Student: The target is S-adenosylmethionine decarboxylase from Hyphomicrobiales: MKFVNEGEFRVRQLFVDAYGCNMDLSDVDKIAAVAERGILSVGAQIRNRATEYFQPHGATIVYILAESHVIITTWPEYKYAAIDVLLCNLSMDPRRVSEEVIKLLSPSDINEQLIDRLIYTEGQNLESSQKMFEGAAE

The starting nanobody, numbered sequentially, is: EVKLVESGGGLVQPGGSLRLSCAASGSIFIFNLMGWYRQTPGKQRDLVADILSDGDTFYGDSVKGRFTISRDNTKNTVYLQMNSLKPEDTAVYYCYGSLKAGNLYWGQGTQVTVSS

Predicted complex (target, then binder):
């Protein structure tokens, strides 16, 4: 067996656009509390939190996790919120985090993109990394 | 200077009950979220239960139907009623809370041991 498995490192990032949110998006503290609930429910460890409030309303909430992050930004005047979930442990489902926040936001429509980010691969064949990973059984 | 202080832990037999309390001091503001988190040696930490200032609650799957969280906003205190305790509930239970402006607080922990 070759070192191909050990030479591949991926993270997964989920982007959610929430439109027509049917809650008071200026209630940043409630949004933060529900985001924290979601983060803790997947077993992730919160290392730091920063919040920036905008005028007249809206905020960005940033959670720095162990080797990951969660970001939520609100624009109340547009009834819009953005959710960004980056988790470095592929066994942790970023949708578990976002679904708690989405449930609170009560949007009329969402757009979701899940992106694989290849940090490192030993060798040259990026497109077959998943195949190599699956075929590199013990 | 904000502090969370847990109490009510101890040793109990399987099937027994305990009530944990966590009082916040040093804040004139009500916590937006208060809850309980537990750490079992050799296992990942898990979220036990939490409660928002408006009374909305969340329970981890392993404790639903057995544990009840409540809070008294006038005392800035959260309670965890633990019924039908199992050996698997043995852990250090930490109180945690969230205030405005991104401040997170953790208690020192209280030991709960469920054994014969």
């Amino acid at each position: 067996m070759k070192f191909v498995n050990e030479g591949e490192f991926r993270v997964r990032q989920l982007f959610v656009d929430a439109y027509g949110c049917n809650m008071d998006l200026s209630d940043v503290d409630k949004i933060a509390a529900v985001a924290e609930r979601g983060i803790l429910s997947v077993g992730a460890q919160i290392r730091n939190r920063a919040t920036e409030y905008f005028q007249p309303h809206g905020a960005t909430i940033v959670y720095i996790l162990a080797e990951s992050h969660v970001i939520i930004t609100t624009w109340p005047e547009y009834k819009y919120a953005a959710i960004d979930v980056l988790l470095c442990n592929l066994s942790m489902d970023p949708r578990r985090v976002s679904e708690e926040v989405i449930k609170l936001l009560s949007p009329s429509d969402i757009n979701e993109q899940l992106i694989d980010r290849l940090i490192y691969t030993e060798g040259q064949n990026l497109e077959s990394s998943q195949k190599m990973f699956e075929g590199a059984a013990e | 200077e904000v502090k969370l202080v847990e109490s009510g832990g101890g040793l109990v037999q399987p099937g027994g009950s305990l009530r944990l309390s966590c009082a916040a001091s040093g804040s004139i503001f009500i916590f937006n979220l208060m809850g309980w988190y537990r750490q079992t040696p050799g296992k990942q930490r898990d979220l036990v239960a939490d409660i928002l200032s408006d009374g909305d609650t969340f329970y981890g799957d392993s404790v639903k139907g057995r544990f009840t969280i409540s809070r008294d906003n006038t005392k800035n205190t959260v309670y965890l009623q633990m019924n039908s305790l199992k050996p698997e509930d043995t852990a250090v239970y930490y109180c945690y809370g969230s205030l405005k402006a991104g401040n997170l607080y953790w208690g020192q922990g209280t030991q709960v041991t469920v054994s014969s």

Tutor: Every structure and binding outcome here is computed, and none is measured.

Student: The first round is Y96R, in the binder's CDR3, where the tyrosine rests against target L40. Is this variant predicted to bind worse than the starting design?

Tutor: Yes, far worse, and it has no reliable pose. A charged arginine probably makes a poor substitute for an aromatic ring against leucine. The starting design remains the current lead.

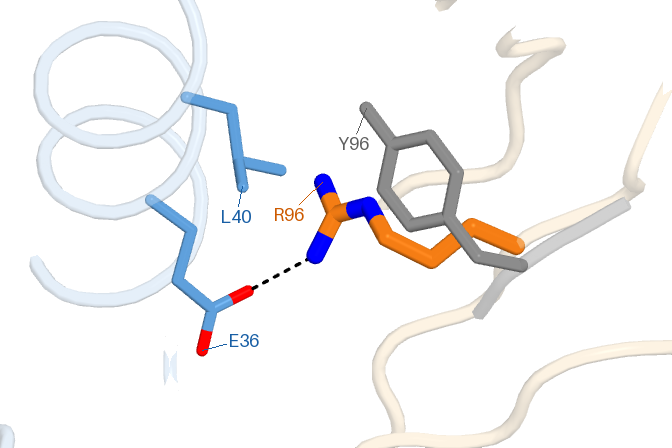
Y96R is shown with target E36 and L40, with the old side chain gray, the new one orange and target residues blue. Only one of the repeated predictions is pictured each time, with dashes for its possible hydrogen bonds; some don't hold up in repeat predictions, and the text doesn't count them.

Student: Binder K100, in CDR3, lies against target D29. Is predicted binding tighter or looser after K100L?

Tutor: Looser, so K100 stays. Leucine still touches D29, binder G102 gains a backbone hydrogen bond to target R49, and binder W106 meets target L40. Losing a positive charge beside an aspartate may outweigh those gains.

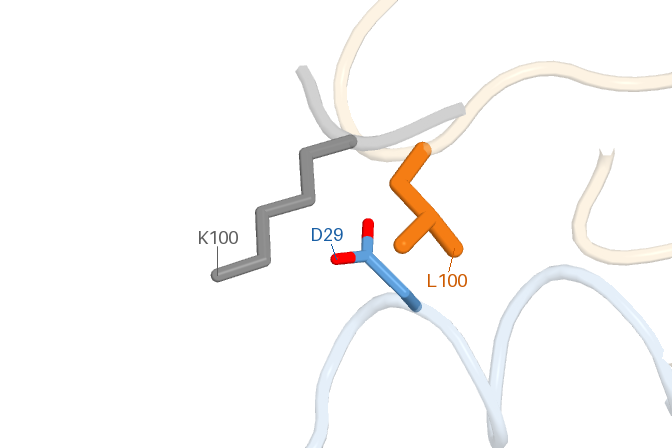
K100L is shown with target D29.

Student: Binder L104, in CDR3, contacts target I46. How is L104Y expected to bind compared with the current lead?

Tutor: Much more weakly, and it is dropped. Its placement is uncertain, but the bulky ring may not fit where leucine does.

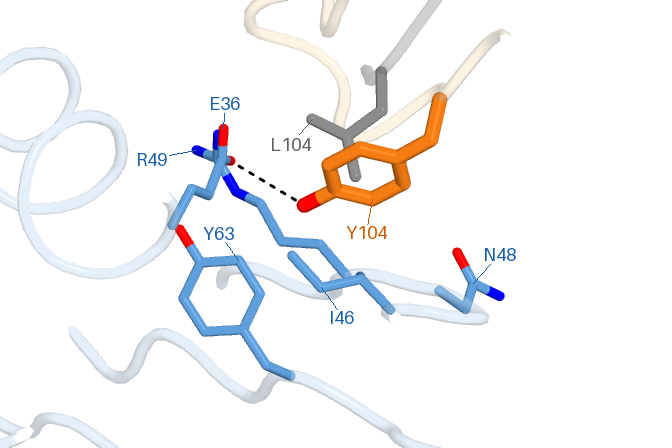
L104Y is shown with target E36, I46, N48, R49 and Y63.

Student: In CDR1, binder L33 sits against A33 on a target helix. Does L33Y weaken or strengthen modelled binding?

Tutor: Neither; it holds about steady, and L33 stays. Tyrosine keeps the A33 contact and hydrogen-bonds to target E36. However, binder S98 loses its own bond to E36, and binder D56 its salt bridge to target R37, so the changes plausibly cancel.

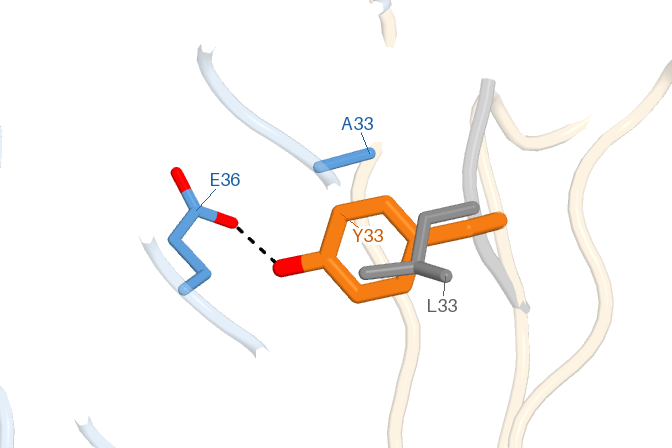
L33Y is shown with target A33 and E36.

Student: Binder A101, in CDR3, makes no consistent target contact. Should A101V be avoided?

Tutor: Not necessarily; it is predicted to be neutral, though it isn't kept. Valine finds no lasting partner either, which may be why it matters little, even with a new backbone hydrogen bond from binder L99 to target R49.

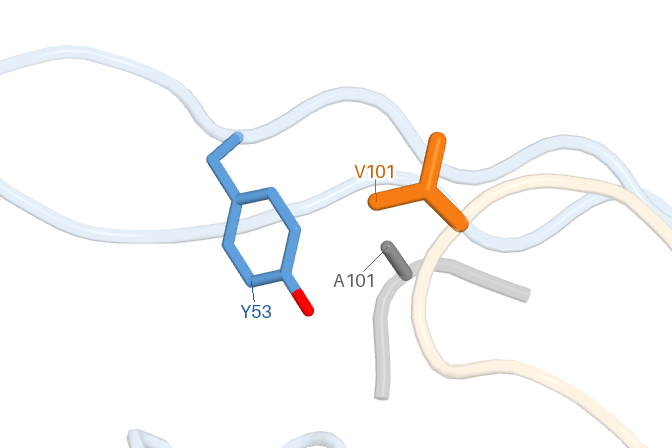
A101V is shown with target Y53.

Student: This round pairs D56E in CDR2 with G102W in CDR3. Binder D56 forms a salt bridge with target R37, while G102 only grazes target R49. Do the predictions make this a better or a worse binder?

Tutor: A far worse binder, with no dependable pose, so neither is kept. Glutamate's extra length could misplace the charge, or tryptophan could crowd the loop, but their effects can't be separated.

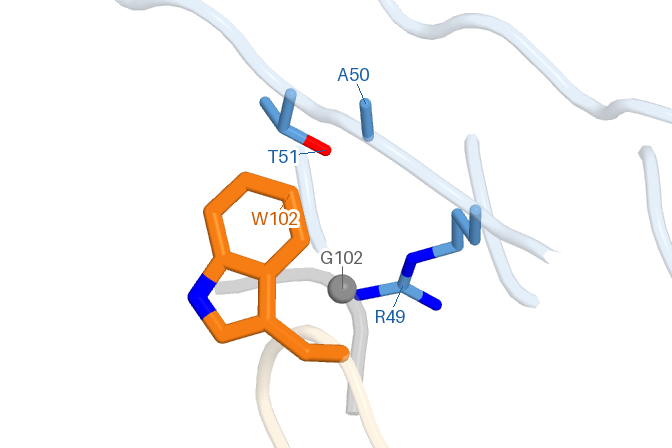
G102W is shown with target R49, A50 and T51.

Student: Binder D50, in CDR2, also forms a salt bridge with target R37. Is D50P predicted to bind worse than the current lead?

Tutor: Yes, much worse, so D50 stays. The variant can't be placed with confidence. Proline removes the charge and a backbone hydrogen-bond donor, so it may both forfeit the bridge and distort the nanobody.

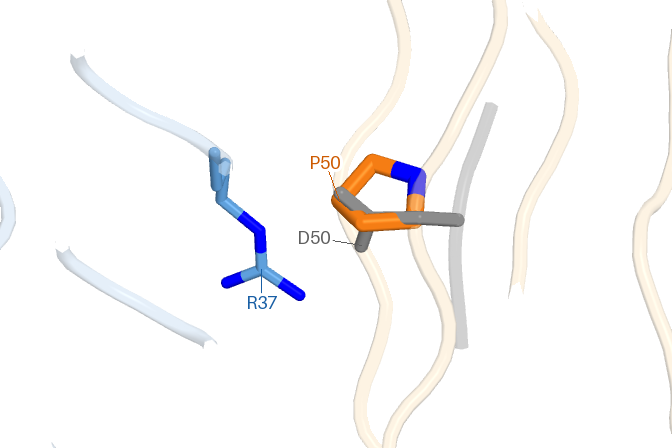
D50P, laid onto the earlier design's pose, is shown with target R37.

Student: Binder D54, in CDR2, makes a salt bridge to target K30. Tighter or looser in the prediction after D54Q?

Tutor: Looser, and it is set aside. No clear pose emerges. Glutamine can hydrogen-bond, but the lysine probably favors a negative partner.

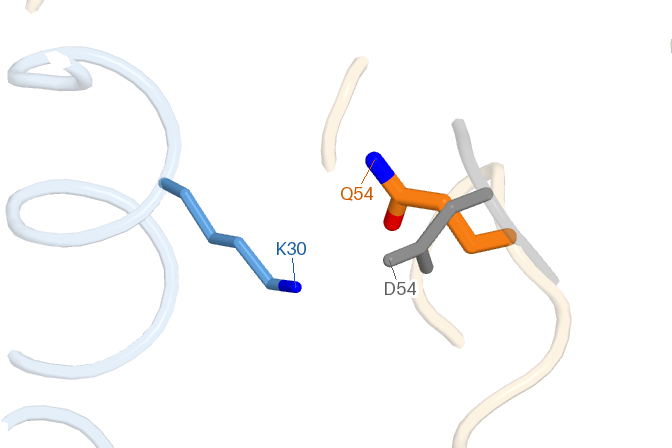
D54Q is shown with target K30.

Student: D56Y replaces a binder aspartate paired with target R37. How does its modelled binding compare with the current lead's?

Tutor: It is far weaker, so D56 stays. The pose is unresolved, and either the lost charge or the ring's bulk could be responsible. Glutamate also fares badly here, though only alongside another mutation.

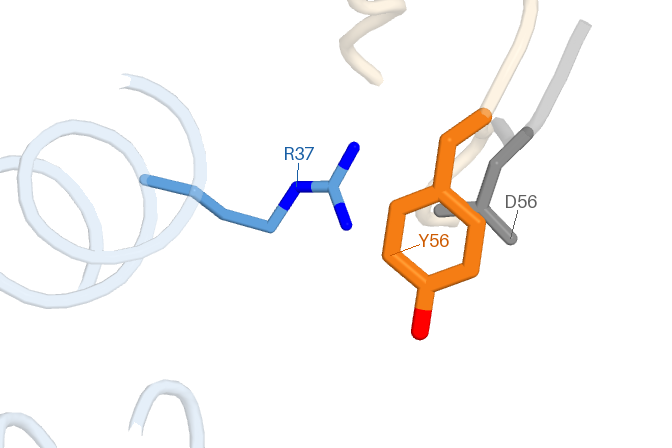
D56Y is shown with target R37.

Student: Does D54S, at the binder's salt bridge to target K30, weaken or strengthen predicted binding?

Tutor: It weakens it and is dropped. Again there is no trustworthy pose. Small serine and longer glutamine both fall short, which points to charge more than size.

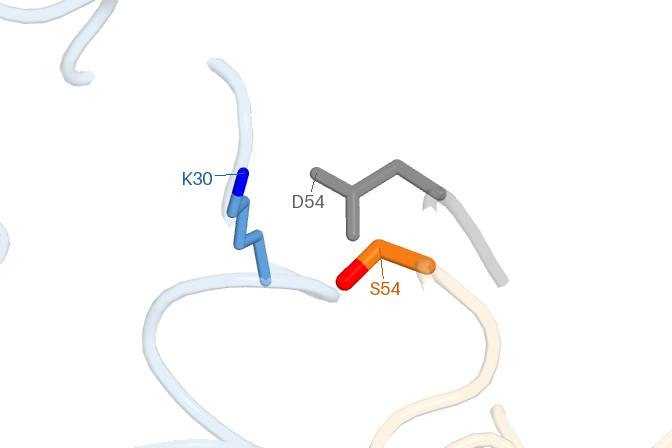
D54S is shown with target K30.

Student: Binder L99, in CDR3, just brushes target R49. Should L99V be avoided?

Tutor: Not necessarily; computed binding is about the same, and the current lead stands. V99 hydrogen-bonds to R49 through its backbone, and binder W106 reaches target L40. A backbone bond needs no particular side chain, which may explain the tolerance.

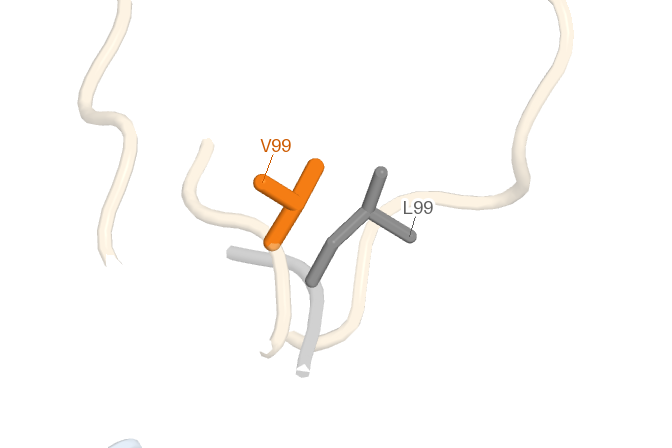
L99V is shown, with no target residue close enough to draw.

Student: D54N swaps the binder aspartate facing target K30 for its amide. Is a better or a worse binder expected?

Tutor: A worse one, with an uncertain pose, so D54 stays. Asparagine nearly matches aspartate's shape but is neutral. Together with glutamine and serine, it suggests that the charge is what counts.

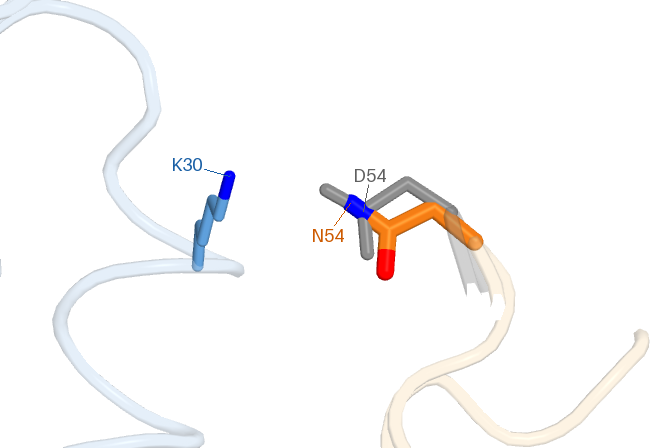
D54N is shown with target K30.

Student: Binder F29, in CDR1, has no stable contact with the target. Is F29G predicted to bind worse than the current lead?

Tutor: No, better, and it becomes the current lead. Glycine has no stable contact either. Binder D56 switches its salt bridge from target R37 to K30, and binder W106 settles against target L40. Glycine may let the loop relax, but the contacts don't clearly explain the gain.

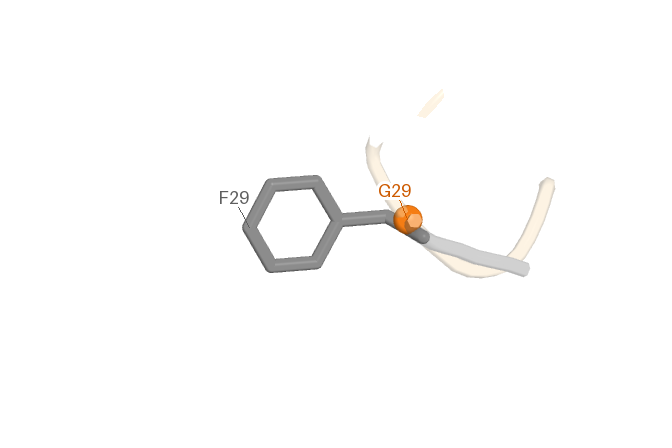
F29G is shown with the old binder laid onto the new pose and no target residue close enough to draw.

Student: On top of F29G come N32I in CDR1 and T57P in CDR2. Binder N32 touches target D29 and hydrogen-bonds to its backbone, while T57 has no regular partner. Is modelled binding tighter or looser?

Tutor: Tighter, and both join the current lead. The pose shifts, with I32 lying against target D29 and A33, and P57 skimming target R37. Binder L47 meets target L40, and binder L52 leaves target K30 and A33 for V34. Binder D56 trades its K30 bridge for a backbone hydrogen bond to R37. Isoleucine may suit the helix's nonpolar patch and proline may stiffen CDR2, but neither can be credited alone.

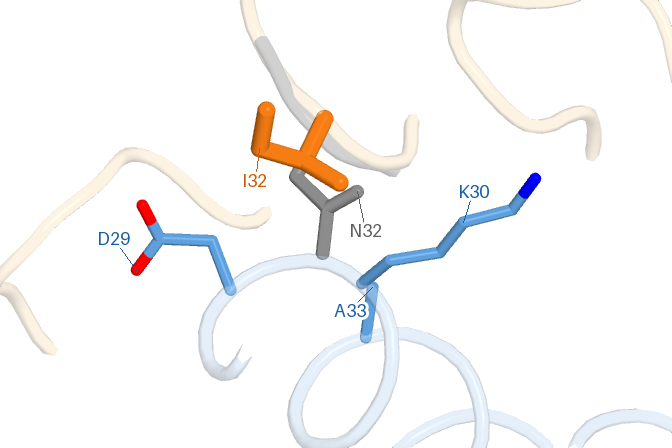
N32I is shown with target D29, K30 and A33, with the old binder laid onto the new pose.

Student: Binder L104, in CDR3, now rests against target E36. How is L104H expected to bind compared with the current lead?

Tutor: More tightly, so it is kept. The pose shifts again, and histidine hydrogen-bonds to the backbone of target I46 while touching I46 and R47. Binder I32 adds target A32, binder L33 moves from target A33 to E36, binder L52 regains target K30, and binder L47 leaves target L40 and S41. A compact polar ring probably satisfies exposed backbone in a way leucine cannot. Tyrosine may be too large, although that result comes from a different lead.

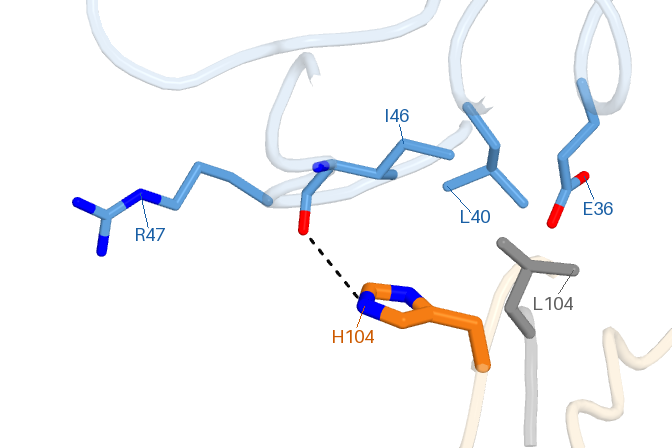
L104H is shown with target E36, L40, I46 and R47.

Student: Which design is best overall?

Tutor: The one carrying F29G, N32I, T57P and L104H, which has a confidently modelled interface and is predicted to bind far better than the start: EVKLVESGGGLVQPGGSLRLSCAASGSIGIFILMGWYRQTPGKQRDLVADILSDGDPFYGDSVKGRFTISRDNTKNTVYLQMNSLKPEDTAVYYCYGSLKAGNHYWGQGTQVTVSS

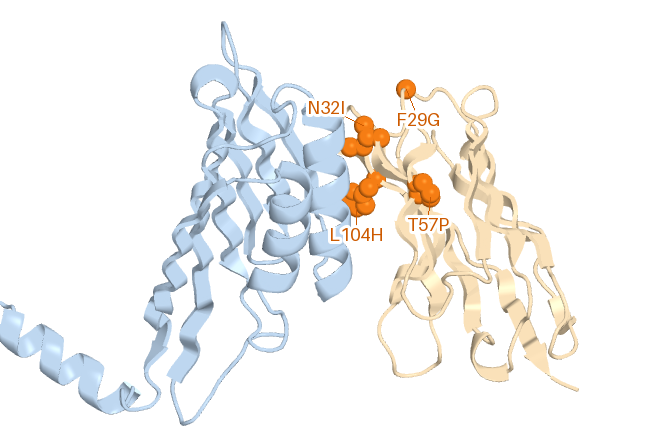
The final complex is shown with the target pale blue, the binder pale orange and side chains that differ from the start as orange spheres.

Student: What does this target want from a binder?

Tutor: The predictions favor complementary charges: binder aspartates at 50, 54 and 56 facing target R37 and K30, and binder K100 facing target D29. They also favor tyrosine at binder 96, against target E36 and L40, and histidine at 104, reaching the backbone of target I46. Binder S98 and the neighboring backbone hold target R49 through hydrogen bonds, while binder L33, Y37, L47, L52 and F58 supply packing. Glycine at binder 29 is favored, as are I32 and P57 taken together.

The swaps tried at binder 33, 99 and 101 change little. The predictions argue against removing the charges at 50, 54, 56 or 100, placing arginine at 96 or tyrosine at 104, and combining D56E with G102W.